Engineer: The target is the Retrotransposon Copia-like N-terminal domain-containing protein from rosids.

Target sequence: MSGENFINSIVRFNGKNYASWEFQFRMYVKGKELWGHVDGSSTAPTDPKELSSWEGKDAKIASWLLSSVEPHMVNNIRGFTTVKQMWDYLRRIYYQHNSARKFQLKLDIGNYR

Starting minibinder sequence: SRNEEAIRELERILEEAEAVEAEGRGGAVLAFFRDLLRELIAEFRAALEEVEGDPEKEEALYRRARRHIELSRFLFEVLLKEIEREEAAQ

Predicted structure:
Amino acid sequence: MSGENFINSIVRFNGKNYASWEFQFRMYVKGKELWGHVDGSSTAPTDPKELSSWEGKDAKIASWLLSSVEPHMVNNIRGFTTVKQMWDYLRRIYYQHNSARKFQLKLDIGNYR
Amino acid sequence: SRNEEAIRELERILEEAEAVEAEGRGGAVLAFFRDLLRELIAEFRAALEEVEGDPEKEEALYRRARRHIELSRFLFEVLLKEIEREEAAQ
């Protein structure tokens, strides 16, 4: 752990703040132009040299993700080999695809219009 | 103090986000970012009161604040580019 990385300033995911953490992590990775690793649109190449470079980038993003979650969460995800697998696992468990929540947000936005 | 000035820098980012929001831009995503900034600023104000009088803790808080300013500026810039991209696609 050498050198400073302001990714450590992202609000750390504690199991209860998925929306806040997800937003900050997503915007950060998008700003680094690496979101394709996370959403799967950048697939592992077949050429061994290109694959090594791709895996280096994937590992870097994974290290950012692991640094941005509380230590008790790390054991659940550090066994995955790609950042997409880590991301999808957390999203599957913690993303509230709740109709009531979506409905409330739509009403709040509508009321301002 | 340096920590007070750092908090004011965060407040300026918040004001910029509020100005864009006042133009009717950014929707729920920008509102979410604005709320995150408000929470962050409140946390730094509370932390500053706790560390008052301890130079080492005040310095540590200041270094944290500088990193958060940089992160907040970065995230706001990314958000603005995405808003502009969506507007251009209409």
């Amino acid at each position: 752990m050498s050198g400073e990385n302001f990714i450590n300033s992202i609000v750390r995911f504690n199991g209860k703040n998925y929306a806040s953490w997800e937003f900050q992590f997503r915007m950060y990775v998008k700003g680094k132009e690496l979101w394709g690793h996370v959403d799967g649109s950048s697939t592992a190449p077949t050429d061994p040299k290109e694959l090594s470079s791709w895996e280096g980038k994937d590992a870097k993003i994974a290290s950012w993700l692991l640094s941005s979650v509380e230590p008790h969460m790390v054991n659940n995800i550090r066994g995955f080999t790609t950042v997409k697998q880590m991301w999808d696992y957390l999203r599957r468990i913690y993303y509230q695809h709740n109709s009531a929540r979506k409905f409330q947000l739509k009403l709040d936005i509508g009321n301002y219009r | 103090s340096r920590n007070e000035e750092a908090i004011r820098e965060l407040e300026r980012i918040l004001e910029e986000a509020e100005a864009v929001e006042a133009e009717g831009r950014g929707g729920a995503v920008l509102a979410f970012f604005r709320d995150l900034l408000r929470e962050l600023i409140a946390e730094f104000r509370a932390a500053l009161e706790e560390v008052e009088g301890d130079p080492e803790k005040e310095e540590a808080l200041y270094r944290r604040a500088r990193r958060h300013i940089e992160l907040s500026r970065f995230l706001f810039e990314v958000l603005l580019k995405e808003i502009e991209r969506e507007e251009a696609a209409q």

Analyst: All structures and binding effects here are computed predictions, not laboratory measurements.

Engineer: The first trial is L36K/E70Q/F74N/L75F. Binder L36 rests on target F23 and Q24, E70 grazes target F6, F74 meets target F6, Y28, G31 and K32, and L75 meets target Q24, M27 and Y28. Is predicted binding diminished in this variant?

Analyst: Yes, diminished, so the starting design remains the parent. No reliable pose emerges. Making two hydrophobic contacts charged or polar may be responsible, but the mutations' effects cannot be separated.

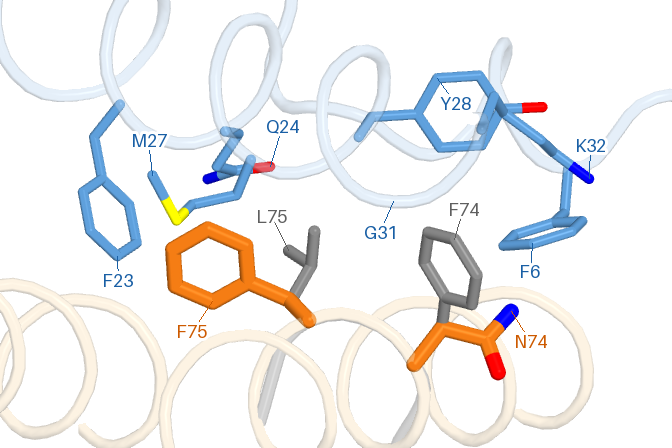
L75F and F74N are overlaid on the parent's pose near target M27 and Y28, with old side chains gray, new ones orange and target residues blue. These views use one predicted model apiece and draw its polar contacts as dashes; only those that persist from model to model count as bonds in the text.

Engineer: Binder F33, on helix 2, lies against target F23. Is F33L predicted to be a gain-of-affinity substitution?

Analyst: No, it reduces predicted affinity, and the parent stays. The variant cannot be placed with confidence. Leucine is still hydrophobic, which suggests that the ring's size or flat shape matters.

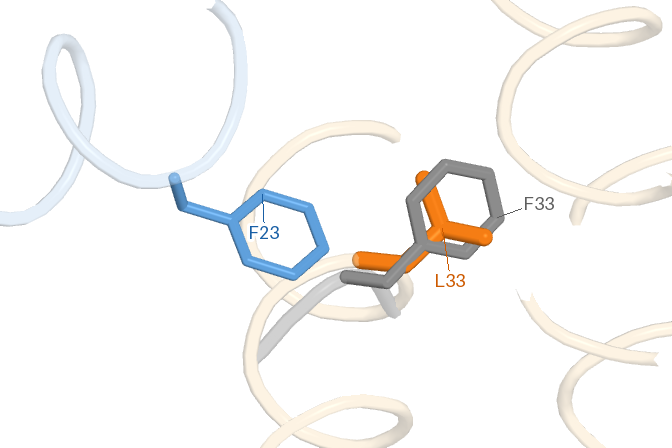
F33L is overlaid on the parent's pose beside target F23.

Engineer: Binder E43, further along helix 2, has no stable target contact. If E43Q were made, would modelled binding suffer?

Analyst: No, predicted binding would actually improve greatly, making this the new parent. Q43 hydrogen-bonds to the backbone of target L107, D108 and I109 and leans on L107 and I109. The pose shifts, bringing binder F32 onto target L105 and binder L36 and E39 onto target L107, while binder F74 leaves target F6. Unlike glutamate, glutamine is neutral and can donate hydrogen bonds, which probably suits backbone flanked by hydrophobic side chains.

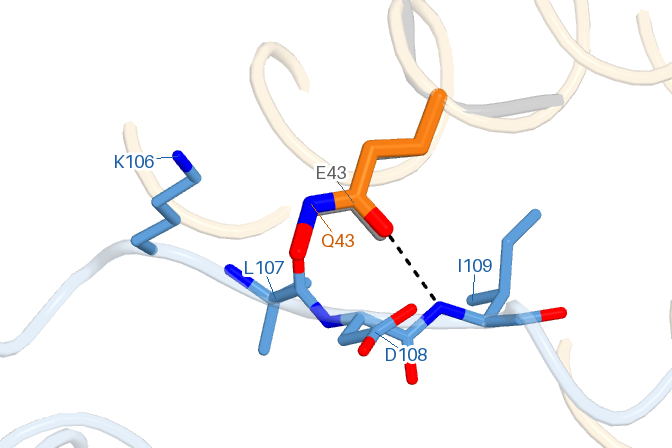
E43Q is shown by target L107, D108 and I109, with the old binder overlaid on the new pose.

Engineer: Next is F32R/A47I/A60D/R64Q. Binder F32 covers target A19, S20, F23 and L105. A47 contacts target Y112, A60 grazes it, and R64 hydrogen-bonds to the target's N8 backbone. Is predicted binding diminished?

Analyst: Yes, sharply, so none is kept. There is no trustworthy pose to inspect. Putting a charge into F32's largely nonpolar site is one plausible cause.

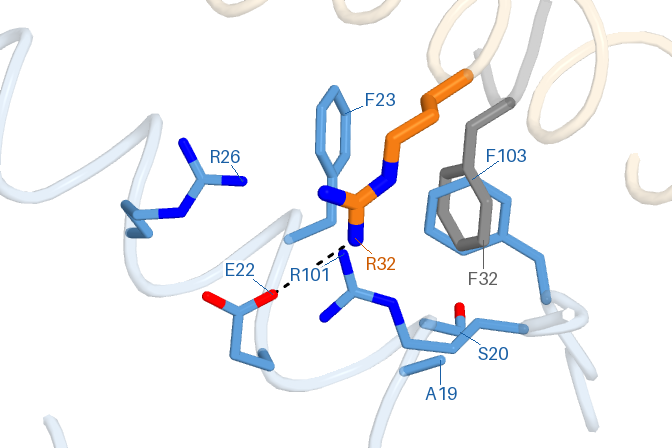
F32R is shown near target A19, S20 and F23.

Engineer: Binder K57, on helix 3, only brushes target Y112. Is K57A expected to gain affinity?

Analyst: No, it greatly reduces predicted affinity and is dropped. A57 does contact target R113, and the contacts do not explain the loss.

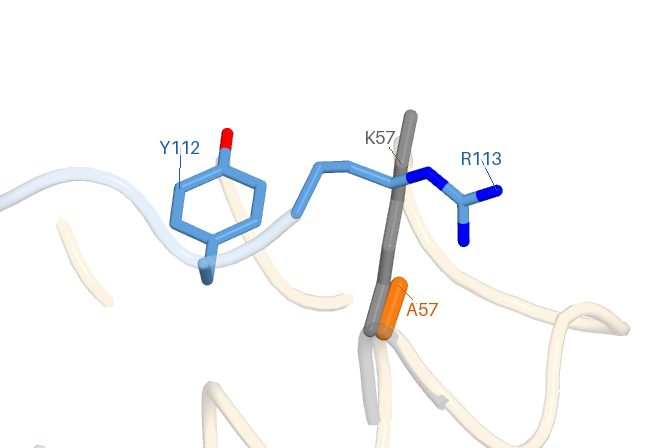
K57A appears beside target Y112 and R113.

Engineer: Binder R67 lies against target N8 and S9, hydrogen-bonding to N8's backbone and, through its own backbone, to S9. If R67K were made, would modelled binding suffer?

Analyst: Yes, it would suffer badly, so the parent stands. K67 merely skims target S9. Binder L71 and F74 lose target M1, while E70 and F74 gain target F6. Since the charge is preserved, arginine's reach and branched hydrogen-bonding tip seem to be what count.

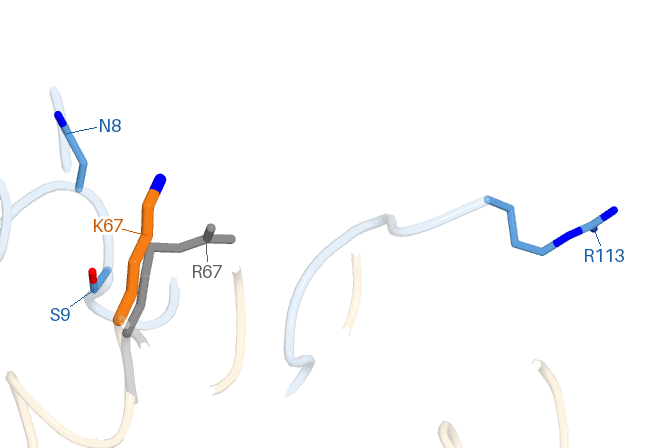
R67K is drawn with target N8, S9 and R113.

Engineer: Consider R64K/R67H/F74Y/V78T. Both binder arginines bond to the target's N8 backbone, F74 contacts target M1, Y28 and G31, and V78 contacts target M27, K30 and G31. Is predicted binding diminished?

Analyst: Yes, greatly, and the set is discarded. Y74 hydrogen-bonds to the backbone of target Y28 and K32, and T78 keeps valine's partners. However, K64 moves to target I109 and H67 only grazes target S9. Losing the bonds to target N8 may outweigh the new ones.

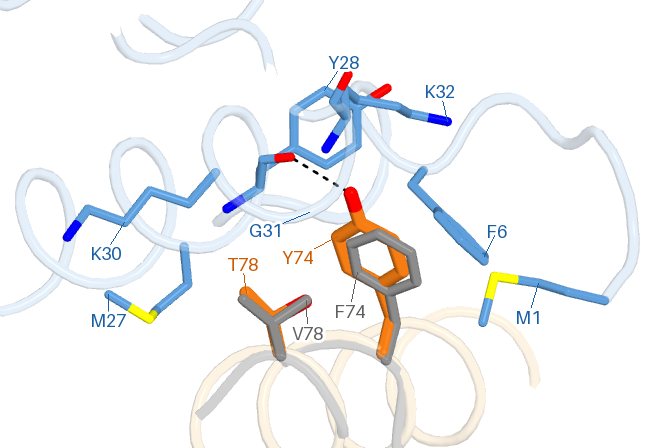
F74Y and V78T are shown near target M27, Y28, G31 and K32.

Engineer: In I13L/A28R/V29D/L40S, binder I13 and A28 start without stable target contacts, V29 touches target F23, and L40 touches target L107. Is this a predicted gain of affinity?

Analyst: Yes, predicted affinity improves, and all four join E43Q in the parent. D29 keeps target F23 and adds a salt bridge to target R26. L13 and R28 make no lasting contact, and S40 brushes target L105. Binder L79 and E82 gain packing against target M27 and K30, respectively, while binder E39 and A47 lose theirs against target L107 and Y112. The salt bridge is a plausible reason, though no variant isolates it.

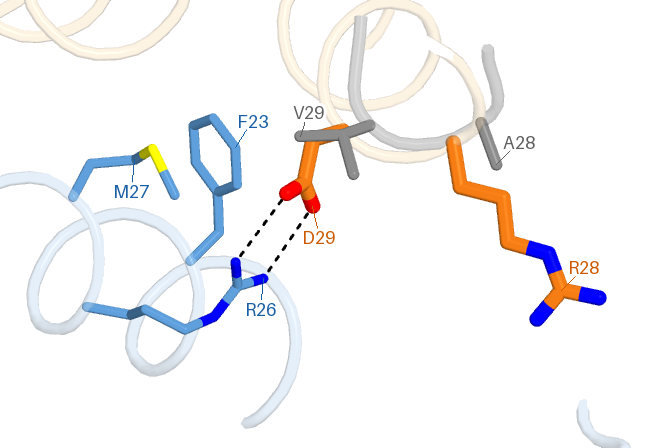
V29D and A28R are shown with target F23, R26 and M27.

Engineer: Now take F32D/F44V/A47M/L75Q. Binder F32 meets target A19, S20, F23 and R101, F44 meets target L107, A47 grazes target I109, and L75 rests on target Q24 and M27. Would modelled binding suffer?

Analyst: Yes, severely, so the parent is retained. In a shifted pose, D32 keeps only target F23, V44 skims target I10, and M47 has no steady partner. Q75 adds a bond to the target's Q24 backbone, but binder R67 loses its bond to target N8. Removing two aromatic rings probably sacrifices too much packing.

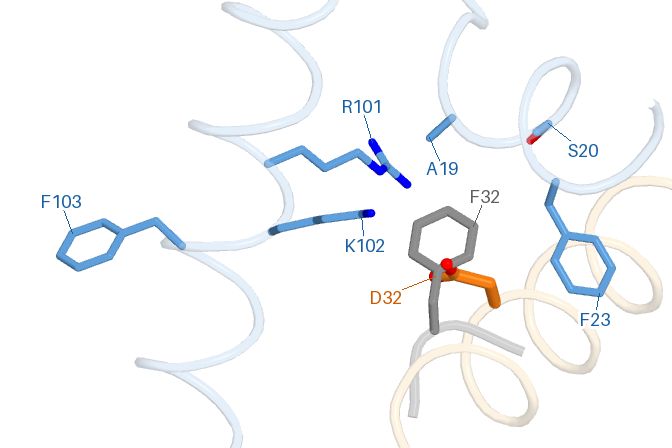
F32D appears near target A19, S20, F23 and R101.

Engineer: What about F32P/D35M/L36G/R85L? Binder F32 occupies that same patch, D35 brushes target F103, L36 contacts target F23, Q24 and F103, and R85 forms a salt bridge with target E33. Is predicted binding diminished?

Analyst: Yes, heavily, and nothing carries forward. P32 retains only target F23, G36 grazes target S20, and M35 and L85 have no stable partners. The pose shifts, and binder R67 again loses its bond to target N8. Proline and glycine remove bulk and tend to destabilize helices, so helix 2 may fit less well.

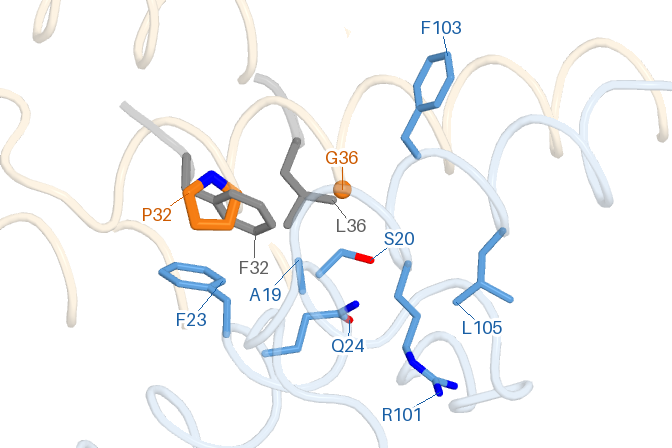
F32P and L36G are drawn with target S20, F23, Q24 and F103.

Engineer: Next comes R67P/L71F/F74Y/R85G. Binder R67 holds target N8 and S9, L71 meets target M1, F6, S9 and I10, F74 meets target M1, Y28 and G31, and R85 pairs with target E33. Is a gain of affinity expected?

Analyst: No, predicted affinity falls, and the parent stays. F71 additionally reaches target Q24 and Y28, and new contacts form with target I109, N111 and Y112. But P67 loses target N8, Y74 loses target G31, and G85 loses the salt bridge. Those losses, perhaps with strain from proline in helix 3, may outweigh the added contacts.

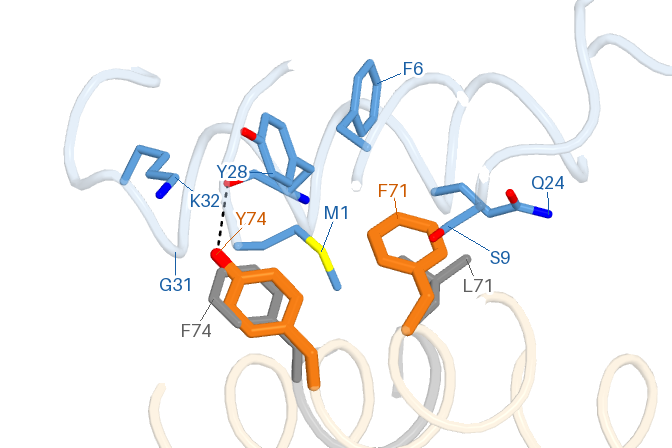
L71F and F74Y are shown near target M1, F6, Q24 and Y28.

Engineer: Binder A60 sits against target Y112. If A60S were made, would modelled binding suffer?

Analyst: No, it would hold about steady, and the parent keeps alanine. S60 gives up target Y112 and just brushes target R113, suggesting that the original contact contributes little.

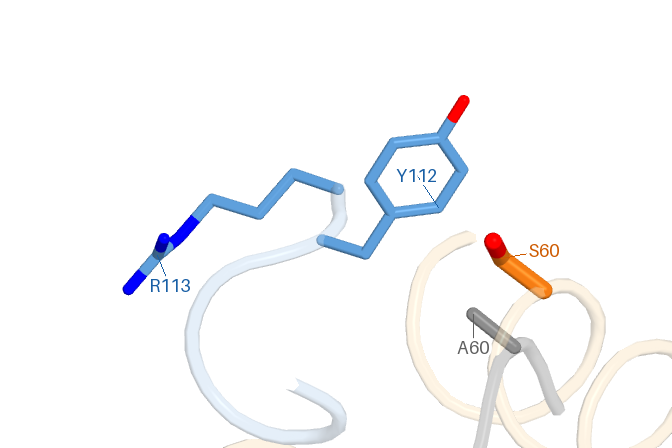
A60S appears beside target Y112 and R113.

Engineer: For D29E/F74D/L79K/R85Y, binder D29 and R85 start with salt bridges to target R26 and E33, respectively. F74 touches target M1, Y28 and G31, and L79 touches target M27. Is predicted binding diminished?

Analyst: Yes, drastically, and the variant is set aside. It has no dependable pose. Charges at binder positions 74 and 79 probably suit their nonpolar partners poorly, though altered salt bridges could also contribute.

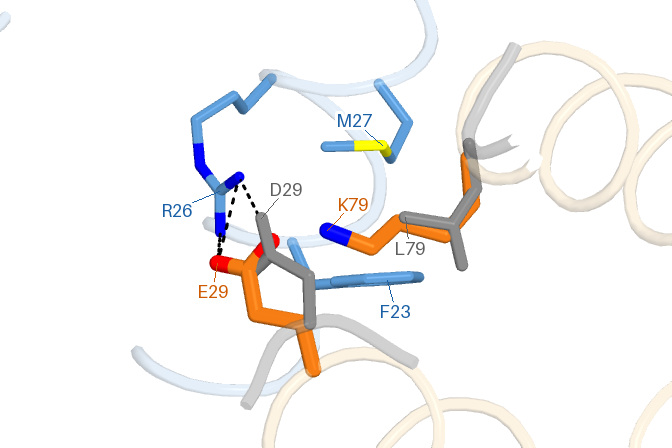
D29E and L79K are drawn with target F23, R26 and M27.

Engineer: Consider F32Y/Q43F/E56L/K57E. Binder F32 contacts target A19, S20, F23 and R101. Q43 now bonds to the target's L105 backbone and rests on L105 and L107, while binder E56 and K57 lack stable contacts. Is this a predicted gain of affinity?

Analyst: No, it reduces predicted affinity, leaving the parent in place. Y32 bonds to the target's S20 backbone but loses target R101. F43 touches target I109 without a hydrogen bond, and packing on target S9 and I10 thins. Losing glutamine's amide may be the cost, consistent with E43Q, but it is not isolated here.

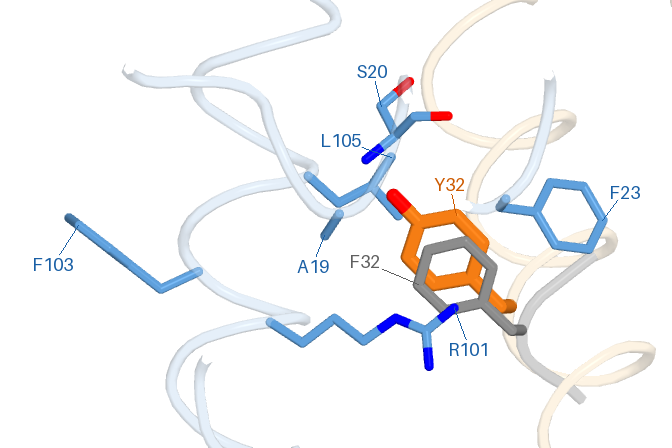
F32Y is shown near target A19, S20, F23 and R101.

Engineer: Binder R64 now lies against target L107. If R64H were made, would modelled binding suffer?

Analyst: Yes, it would suffer, so arginine stays. H64 meets target I109, and binder E70 and F74 gain target F6. Binder R67, however, loses its bond to target N8 and its packing on N8 and S9. The harm may therefore be indirect, through a neighbor one helical turn away.

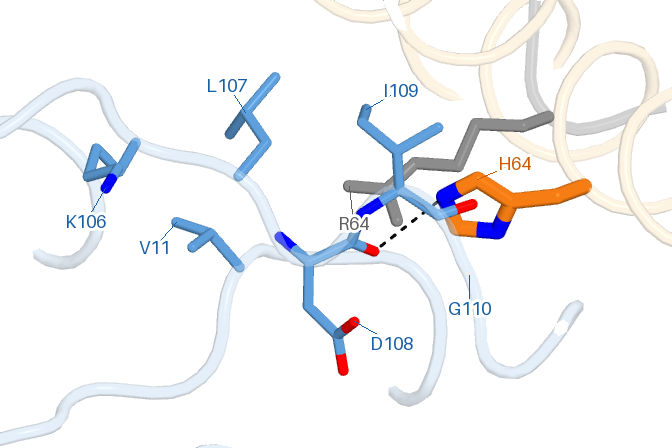
R64H appears near target L107 and I109.

Engineer: In D35N/E56Q/L71Q/F74L, binder D35 starts by grazing target F103, and E56 has no steady partner. L71 contacts target M1, F6, S9 and I10, and F74 contacts target M1, Y28 and G31. Is predicted binding diminished?

Analyst: Yes, greatly, and the parent is unchanged. N35 brushes target L105, Q71 keeps only target F6 and S9, and Q56 and L74 have no stable contacts. Binder R67 loses target N8, and binder R28 approaches the similarly charged target R101. Reduced hydrophobic packing is a likely contributor, possibly alongside repulsion.

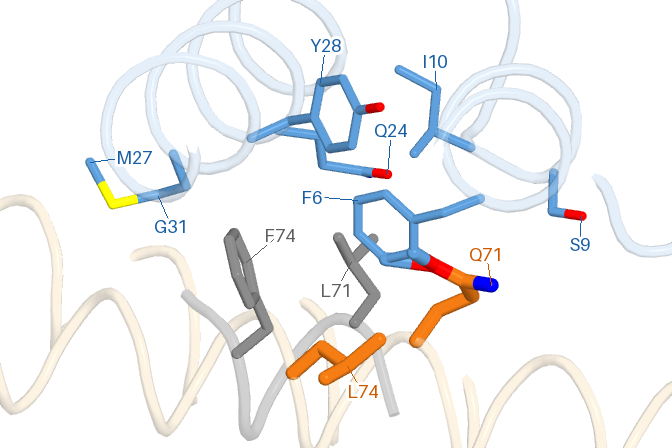
L71Q and F74L are drawn with target F6, S9, I10, Y28 and G31.

Engineer: Which design is best overall?

Analyst: The one carrying I13L/A28R/V29D/L40S/E43Q, which has a confidently modelled interface and far better predicted binding than the start.

Its sequence: SRNEEAIRELERLLEEAEAVEAEGRGGRDLAFFRDLLRESIAQFRAALEEVEGDPEKEEALYRRARRHIELSRFLFEVLLKEIEREEAAQ

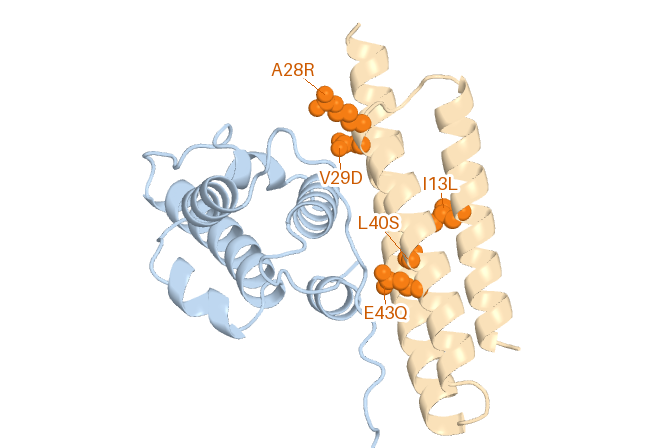
The whole final complex shows the target in pale blue and the binder in pale orange, with side chains that differ from the start as orange spheres.

Engineer: What does this target want from a binder?

Analyst: The predictions favor a hydrophobic face bordered by specific polar contacts. On helix 2, aromatic F32 and F33 and nonpolar L36 gather around target F23. On helix 3, nonpolar L71, F74, L75, V78 and L79 cover the target's N-terminal residues and its M27, Y28 and G31. Of these binder residues, only F33 is tested alone.

Single mutations support glutamine at binder position 43, bonding to the target backbone around L105 to I109, and arginine at 67, bonding to the target's N8 backbone. They also favor keeping binder R64 and, for unclear reasons, K57. Salt bridges from binder D29, E82 and R85 to target R26, K30 and E33 look useful, though their individual worth is unresolved.

The predictions argue against shrinking or charging the hydrophobic face, placing proline or glycine in the contact helices, and assuming that a similar side chain will serve equally well.